# Substitutions in a minibinder against NHR-64

The target is NHR-64, a nuclear hormone receptor family member from nematodes of the order Rhabditida.

Target sequence: MTLEEKEEVSTSTSQSPQSSSFENVFCAICGDRATGKHYGAMSCDGCKGFFRRTIRKRHSYVCRFGEKCQVDKAKRNSCRKCRFDVCLRKGMRRDAVQTERDRIRPANPLSNGSNGGIVPDDPLLDTLIRAEASTRGLRTTVITKTAEARKQATTNDVTDSMNQQLTLMVEWAKVLEGFQRVDNITQVALLRHFSAQHLVMCAAFRSIHLSDAVWLTNETCLHKDSPKIPDMNRVAERIIDQVTNPMRSLHMNEIEYIALKAIAFFDPLAKGITSESYSDVEEMRQRILESFERHVRYVSPYKDMPLRFANLLLLLPPMLAISRDLVEDVQLAKLFGLASIDNLMLELMLPNEGKNTTDKTSPPIMCHQ

Starting minibinder, 66 residues: MELTDRQVEKVARWPPPQELYRIMREHGEDVDEEDIKEDVRKIGRVLKAHPELRARLARAYERQNR

Predicted structure:
């Protein structure tokens, strides 16, 4: 192996540890307007409050990305782990929080990076957060490995990642009350309708802190500008340009992602939903939309975008368009033997092609009707 | 094997394997040329088994390269 030391030496030599040019005007952590030296570093009220709350409440964060997230005014709430690490790296001290008394005196009560710690009670949103957490083990493993990858994914790497993500999708759906309440035919219809959108959404959000690549769950990536095998629908490039980059520009956080994912899943217009389940699916989507809108207005770390809720929902059309072309790419890979397609992928993404193997995968009890 | 005409046009645009390998190496990809060659062999076996599809692809390729 070549020398790890020379990479670290180059980094320390070529990188300004903290340009002293920011001391009088800008937050050393995120580049927002500084309000003074807080806990040992020039910082904005948002990073001041964030650091204080983290220390006093003993919060422990986990990065769901590569632990190298960019922290600037626009993205500082995208990863609390990385924000906290930058606070420490720029000189904020835990013991300085102890010497500032418990009295809260905001220089600006509506500081940009501090939501005041007020989170509306929302049992539905909490349920969605817990559902995401129930699958976190595999996502955490992938996130801790993605910062190193320059390996182009093989076709097998792509299909292995898809199968893993579809397995997680099924486990995620099974813990949702709205999914549990509908009949088995509708459950299958929702999963089939959502499967390719799930793959696009997860890949896009997993890659939000990366430039020009889509991270897969197996330590490989698909680079935006590299040719693909085959280059049929340019799915990776379109995920980056039409979904990941907009997500990054909106500073989409995990709670917004979780809610948007559930909205896409509970689609009352999904093909194959029974008439008995239609109103239950529609009602669930409506409840999630209301919770999501409320969350965006009251607790969004990026505050007062007048149309933020609408702009988040507008991520759905390109995701659906890309997901249709992803299905075509999988179909072609299967037809030409370029990838081994597992039964789960056949049932969820290609249900009409697996007629002799999985075309009747309705739950066994129900499909014998 | 039934592909739509649109799908046939897309498959016919696939670059030759040596060109694909060279382009991927130029972008700094860690790509094994033998994996690309194996994929081309897999496609060739499918086309041998489906001469109608092979003929459709040949016509599409010729139109695209006039």
């Amino acid at each position: 192996m070549t020398l790890e030391e020379k990479e670290e030496v180059s980094t320390s030599t070529s990188q300004s540890p903290q340009s002293s040019s920011f001391e009088n005007v800008f937050c050393a952590i995120c580049g927002d307007r500084a309000t003074g030296k807080h806990y040992g570093a020039m910082s904005c009220d948002g990073c001041k409050g964030f650091f204080r709350r983290t220390i006093r409440k003993r919060h422990s964060y986990v990065c769901r990305f590569g632990e190298k997230c960019q922290v600037d005014k626009a993205k500082r709430n995208s990863c609390r782990k990385c924000r906290f690490d930058v606070c420490l790296r720029k000189g904020m001290r835990r013991d300085a929080v102890q010497t500032e008394r418990d009295r809260i005196r905001p220089a600006n009560p509506l500081s940009n990076g501090s939501n005041g710690g007020i989170v509306p009670d929302d049992p539905l949103l909490d349920t969605l957060i817990r559902a995401e957490a129930s699958t976190r083990g595999l996502r955490t493993t992938v996130i801790t490995k993605t910062a190193e990858a320059r390996k182009q994914a093989t076709t097998n790497d792509v299909t292995d990642s898809m199968n893993q993500q579809l397995t997680l999708m099924v486990e995620w759906a099974k813990v949702l009350e709205g999914f549990q309440r509908v009949d088995n035919i509708t459950q299958v219809a929702l999963l089939r309708h959502f499967s390719a959108q799930h793959l696009v959404m997860c890949a896009a959000f997993r890659s939000i802190h990366l430039s020009d690549a889509v991270w897969l769950t197996n330590e490989t990536c698909l680079h935006k500008d590299s040719p693909k095998i085959p280059d049929m629908n340019r799915v990776a490039e379109r995920i980056i340009d039409q979904v990941t980059n907009p997500m990054r520009s909106l500073h989409m956080n995990e709670i917004e992602y979780i809610a948007l994912k559930a909205i896409a899943f509970f689609d009352p217009l999904a093909k194959g939903i029974t008439s008995e389940s239609y109103s239950d699916v529609e009602e669930m989507r409506q409840r999630i939309l209301e919770s999501f809108e409320r969350h965006v207005r009251y607790v969004s770390p990026y505050k007062d975008m007048p149309l933020r809720f609408a702009n988040l929902l507008l991520l759905l059309p390109p995701m659906l368009a890309i997901s249709r072309d992803l299905v075509e790419d999988v179909q072609l890979a299967k037809l030409f033997g370029l990838a081994s397609i597992d039964n789960l992928m056949l049932e969820l993404m290609l249900p009409n092609e697996g007629k002799n193997t999985t075309d009747k995968t309705s739950p066994p009890i129900m499909c014998h009707q | 094997m039934e592909l739509t005409d649109r799908q046939v046009e897309k498959v016919a645009r696939w670059p030759p394997p040596q060109e694909l390998y060279r382009i991927m190496r130029e972008h700094g990809e860690d790509v094994d040329e033998e994996d690309i060659k194996e994929d081309v062999r897999k496609i060739g076996r499918v086309l041998k088994a489906h001469p109608e599809l092979r003929a459709r692809l040949a016509r599409a390729y010729e139109r695209q390269n006039r």

The target site includes hydrophobic Leu332, Leu335 and Phe336 and acidic Asp325, Glu328 and Glu353, all in helices. Loops contribute Ile229, Pro230, Met232, Asn233 and Leu338.

All structures and outcomes here are computed predictions, with no binding measurements behind them. Each trial modifies the parent sequence, meaning the best design so far, and is compared with it. Substitutions are always in the binder.

## Trial 1: Gln7Leu and Leu20Ala

Problem: What happens when helix 1 takes Gln7Leu and helix 2 takes Leu20Ala?

Solution: The pair is predicted to be harmful, so the parent sequence stays. Binder Gln7 originally hydrogen-bonds to and rests against target Glu328, while Leu20 touches target Pro227 and Ile229. The variant cannot be placed reliably, so blaming the loss of those contacts is only an inference.

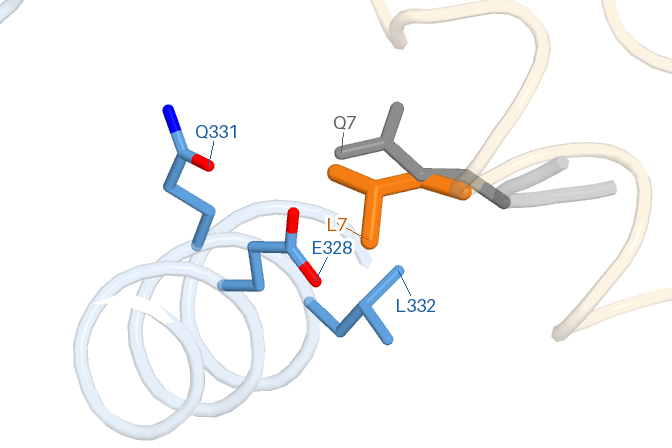
Gln7Leu, with the old side chain gray, the new one orange, and target Glu328, Gln331 and Leu332 blue. Here and below, any dashes link polar atoms that lie close in one sampled model; the description keeps to bonds found in a majority of the models.

## Trial 2: His27Gly, Glu34Ser and Lys37Pro

Problem: How do the loop substitutions His27Gly, Glu34Ser and Lys37Pro affect the design?

Solution: This variant is expected to be a stronger binder and becomes the parent sequence. The contacts do not explain why. Gly27 gives up histidine's packing and backbone hydrogen bond with target Asp225, and positions 34 and 37 have no lasting target contact before or after. Binder Leu3, Gln7 and Leu20 also lose packing. Glycine and proline may suit the loop shapes, but no substitution is tested alone.

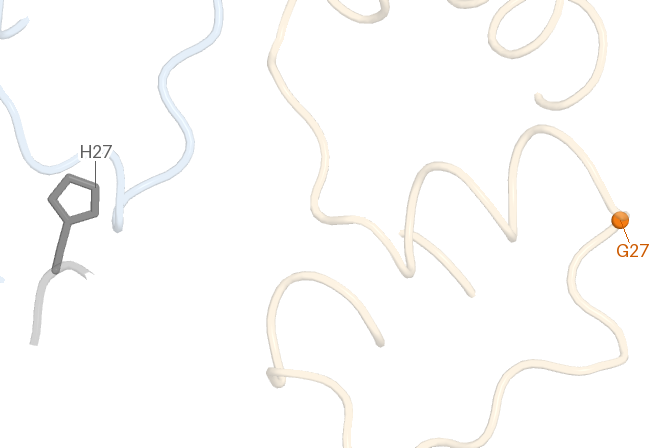
His27Gly, with the old binder superimposed on the new pose and no target residue near enough to draw.

## Trial 3: Gln7Leu and Leu20Ala

Problem: What do Gln7Leu and Leu20Ala do alongside the new loops?

Solution: Here they are predicted to be helpful, and both are carried forward. Leu7 trades glutamine's hydrogen bond for packing against target Glu328 and Leu332. Binder Lys10 gains contact with target Met232, and binder Trp14 with Leu332 and Phe336. Leu20 has already left the interface, so shortening it plausibly costs less than in trial 1. The same substitutions can have opposite effects in different backgrounds.

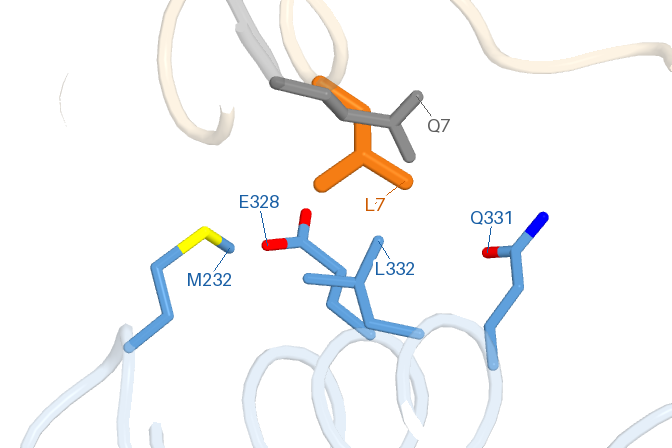
Gln7Leu beside target Met232, Glu328, Gln331 and Leu332.

## Trial 4: Leu3Met and Ile43Leu

Problem: What follows from Leu3Met in the opening loop and Ile43Leu in helix 3?

Solution: A much weaker binder is expected, and neither substitution is kept. In the parent sequence, Leu3 lies against target Leu335, and Ile43 against Phe336 and Leu338. The variant has no dependable pose. Both replacements remain hydrophobic, which suggests that shape matters at one or both positions.

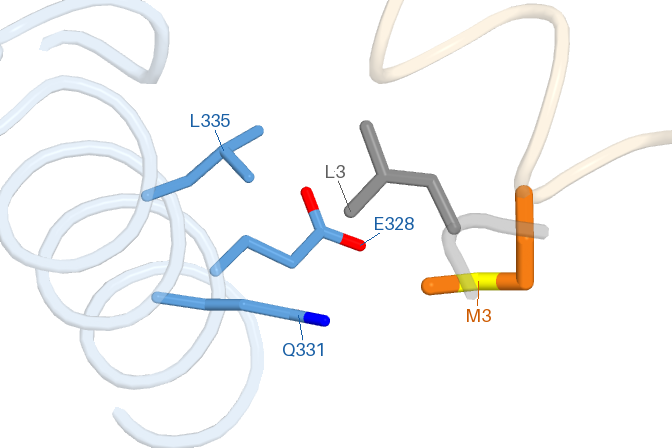
Leu3Met near target Glu328, Gln331 and Leu335, with the variant overlaid on the earlier pose.

## Trial 5: Pro17Phe

Problem: How does Pro17Phe in helix 2 fare on its own?

Solution: It is predicted to be helpful and joins the parent sequence. Pro17 only grazes target Phe336, Phe17 makes no persistent contact, and binder Ile43 loses touch with target Leu338. These contacts leave the gain unexplained. Removing proline may benefit the helix or the binder's internal packing.

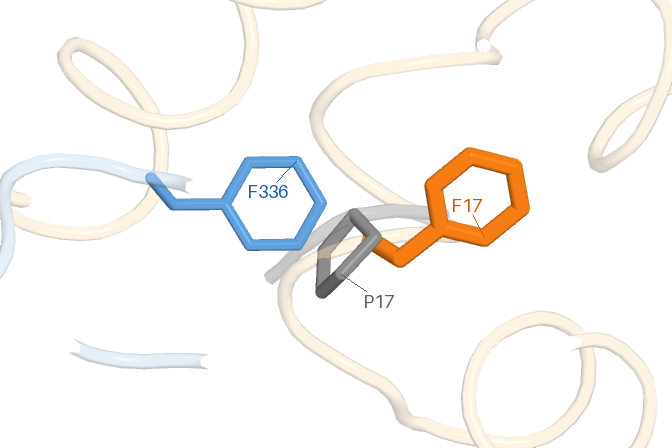
Pro17Phe near target Phe336.

## Trial 6: Leu7Gln, Ala20Leu and Asp39Ala

Problem: What results from the reversions Leu7Gln and Ala20Leu together with Asp39Ala in helix 3?

Solution: The combination is predicted to be very harmful and is dropped. Gln7 recovers its hydrogen bond to target Glu328, Leu20 finds no steady partner, and Ala39 loses aspartate's faint contact with target Ile229 and Leu338. The binder shifts, gaining some packing but losing the salt bridge from its Lys10 to target Asp325. Its Leu3 and Lys42 also leave target Leu335 and Leu338, respectively. The restored hydrogen bond apparently cannot offset the other changes.

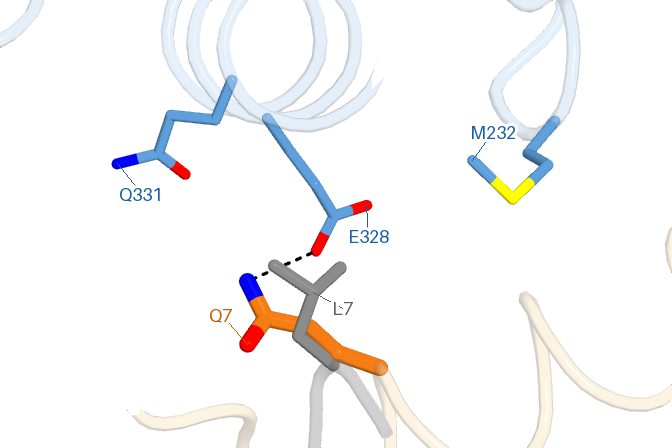
Leu7Gln beside target Met232, Glu328 and Gln331.

## Trial 7: Leu7Asn, Asp39Trp and Val46Leu

Problem: How does Leu7Asn combine with two larger side chains in helix 3, Asp39Trp and Val46Leu?

Solution: The result is expected to be a far weaker binder, so the parent sequence stands. Trp39 hydrogen-bonds to the backbone of target Lys228 and leans on Pro230, while Leu46 keeps valine's contact with target Phe336. However, Asn7 scarcely reaches target Glu328, binder Lys10 loses its bridge to Asp325, and binder Leu53 leaves Leu335. These losses may outweigh the new loop contacts.

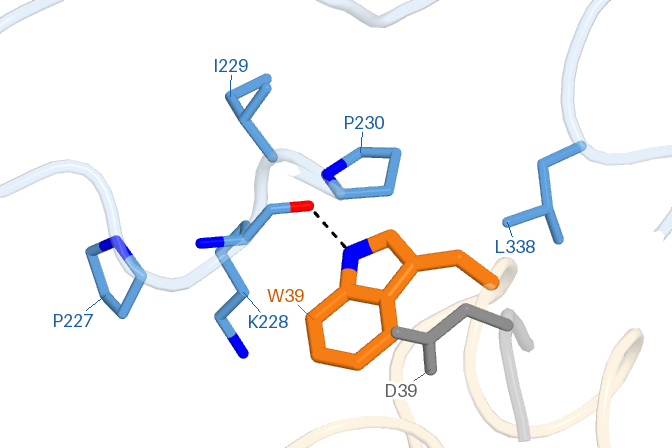
Asp39Trp with target Pro227, Lys228, Ile229, Pro230 and Leu338.

## Trial 8: Glu2Asn, Lys42Phe and Leu57Ile

Problem: What is the effect of Glu2Asn in the opening loop, Lys42Phe in helix 3 and Leu57Ile in helix 4?

Solution: Together they are predicted to be strongly harmful, and none is retained. Asn2 removes a negative charge near target Glu353, Phe42 contacts target Leu338 as lysine does, and Ile57 loses a marginal contact with target Phe336. These modest differences do not account for so large a setback.

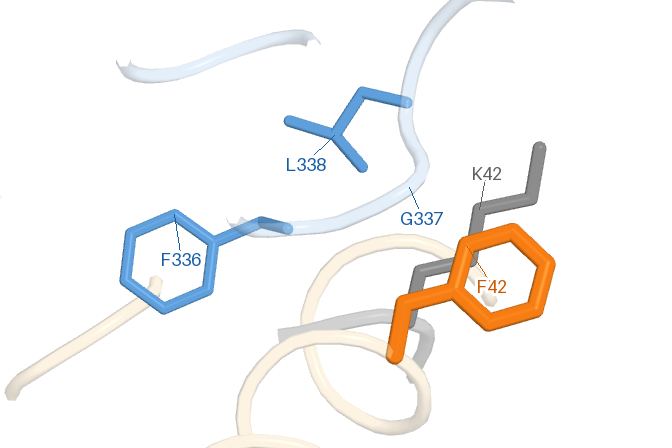
Lys42Phe beside target Phe336, Gly337 and Leu338.

## Trial 9: Glu2Arg and Trp14Val

Problem: How does the design respond to Glu2Arg and Trp14Val, both in loops?

Solution: It is expected to become a much weaker binder, and the variant is set aside. Arg2 removes the like-charge pairing with target Glu353 but forms no stable contact. Trp14 spans target Pro230, Met232 and Phe336, whereas Val14 reaches only Met232. The pose moves, and binder Lys10 loses its bridge to target Asp325. Losing the broad indole ring is a plausible cause, though it is not isolated.

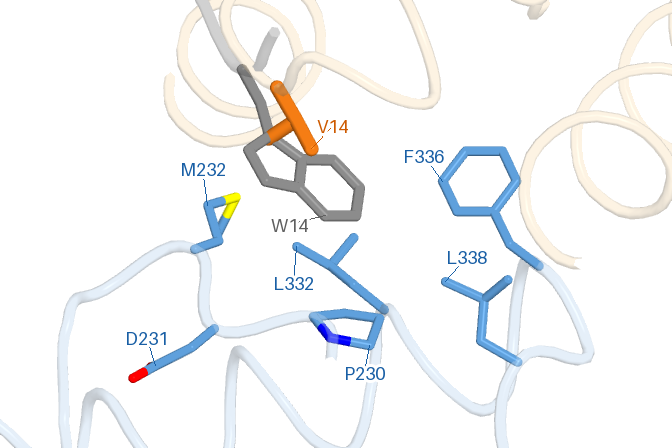
Trp14Val among target Pro230, Met232, Leu332, Phe336 and Leu338.

## Trial 10: Leu3Ala, Leu7Ala and Trp14Thr

Problem: What comes of the smaller side chains introduced by Leu3Ala, Leu7Ala and Trp14Thr?

Solution: This set is predicted to be very harmful, leaving the parent sequence unchanged. The original leucines touch target Leu335 and Glu328, and the tryptophan links the target's Pro230 loop with Phe336. No trustworthy pose emerges for the variant, perhaps because too little nonpolar surface remains to seat it.

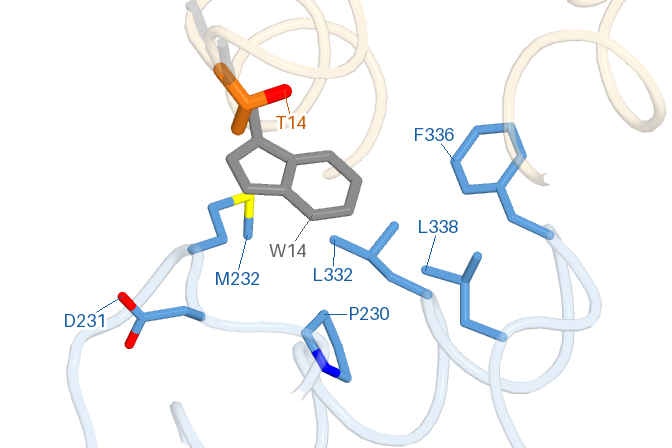
Trp14Thr near target Pro230, Met232, Leu332 and Phe336, with the variant overlaid on the earlier pose.

## Trial 11: Leu7Tyr, Leu47Arg and Leu53Phe

Problem: What happens with Leu7Tyr, Leu47Arg and Leu53Phe, in helices 1, 3 and 4?

Solution: A far weaker binder is expected, so these are not adopted. Tyr7 keeps the packing against target Glu328 and hydrogen-bonds to the backbones of Glu328 and Leu332. Phe53 holds target Leu335 and adds Phe336. Meanwhile, Arg47 loses leucine's light touch on Phe336, and binder Leu3 leaves Leu335. A charge near this hydrophobic patch, or crowding by the rings, could be responsible, but the contacts do not settle it.

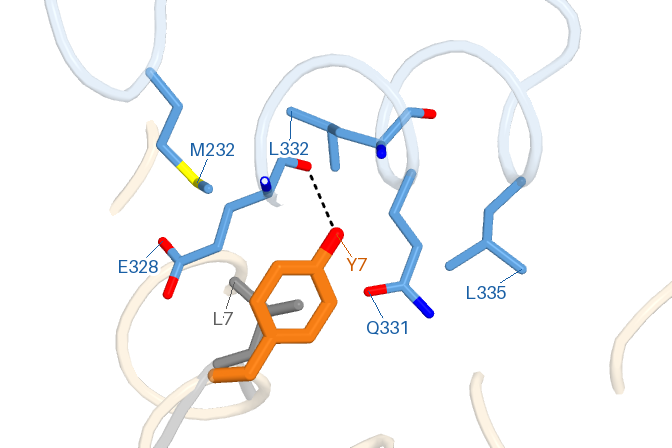
Leu7Tyr with target Met232, Glu328, Gln331, Leu332 and Leu335.

## Trial 12: Glu2His and Lys10Ile

Problem: How do Glu2His and the helix 1 substitution Lys10Ile perform together?

Solution: They are predicted to be highly harmful and are discarded. Lys10 forms salt bridges with target Asp325 and Glu328, hydrogen-bonds to Asn233 and lies against Met232. Ile10 retains only the Met232 contact, and His2 has no steady partner. Losing lysine's charged tip probably outweighs the extra packing gained by binder Leu3 and Trp14.

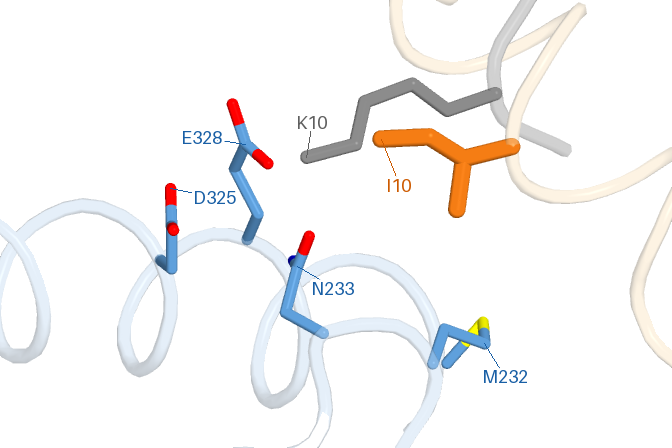
Lys10Ile beside target Met232, Asn233, Asp325 and Glu328.

## Trial 13: Glu2Pro, Leu3Phe and Leu53Asp

Problem: What do Glu2Pro and Leu3Phe in the opening loop do with Leu53Asp in helix 4?

Solution: The variant is expected to be a much weaker binder, and the parent sequence remains. Pro2 makes no lasting contact, and Phe3 preserves leucine's contact with target Leu335. Asp53 no longer reaches Leu335, and binder Leu7 loses its packing against target Glu328. A carboxylate probably suits the Leu335 surface poorly, although the other substitutions may contribute.

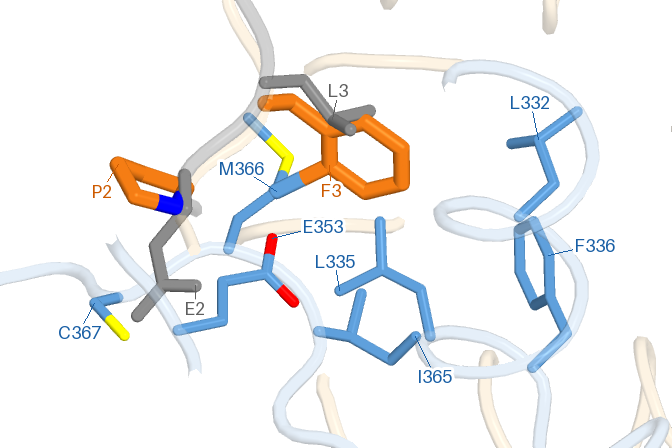
Leu3Phe and Glu2Pro with target residues including Leu332, Leu335, Phe336 and Glu353.

## Trial 14: Lys42Glu and Ile43Glu

Problem: What is the outcome of Lys42Glu and Ile43Glu, side by side in helix 3?

Solution: The pair is predicted to be very harmful and is not kept. In the parent sequence, Lys42 rests against target Leu338 and Ile43 against Phe336. The variant's placement is uncertain. A likely reason is the cost of stripping water from acidic groups that face nonpolar side chains.

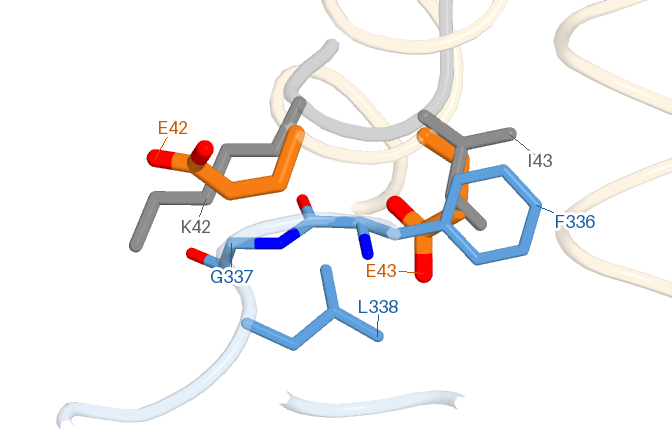
Lys42Glu and Ile43Glu near target Phe336, Gly337 and Leu338, with the variant overlaid on the earlier pose.

## The design with Gln7Leu, Pro17Phe, Leu20Ala, His27Gly, Glu34Ser and Lys37Pro

The best design overall comes from trial 5 and includes the substitutions of trials 2 and 3. It is expected to be a far stronger binder than the starting design, and its interface is modelled with confidence.

Final sequence: MELTDRLVEKVARWPPFQEAYRIMREGGEDVDESDIPEDVRKIGRVLKAHPELRARLARAYERQNR

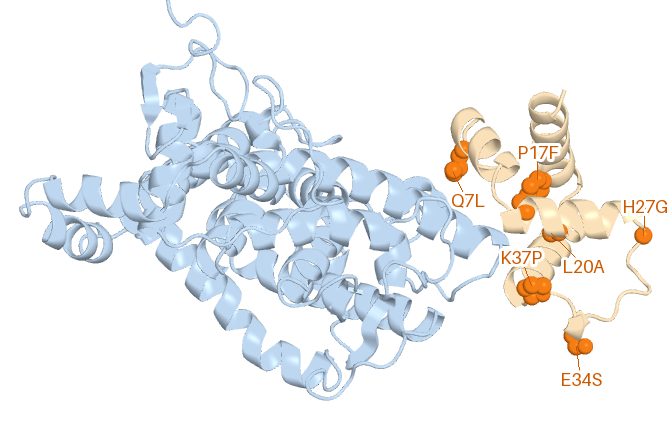
The final complex, with the target pale blue, the binder pale orange and side chains that differ from the start as orange spheres.

For this target, the predictions favor a hydrophobic binder face edged with positive charge. Binder Val11, Ile43 and Val46 gather around target Phe336, Leu3 and Leu53 cover target Leu335, and Lys42 lies against target Leu338. A large aromatic residue, Trp14, spans target Pro230, Met232 and Phe336. Binder Arg6 and Lys10 pair with target Glu328, with Lys10 also reaching Asp325 and Asn233. Leucine at position 7, tested with Ala20, is favored only once the loops have changed, and phenylalanine is preferred to proline at 17.

The predictions disfavor combinations that shrink Trp14, remove the charge of Lys10 or put acids against the hydrophobic patch. They also argue against assuming that a conservative substitution is harmless, or that a new hydrogen bond compensates for disturbing existing contacts.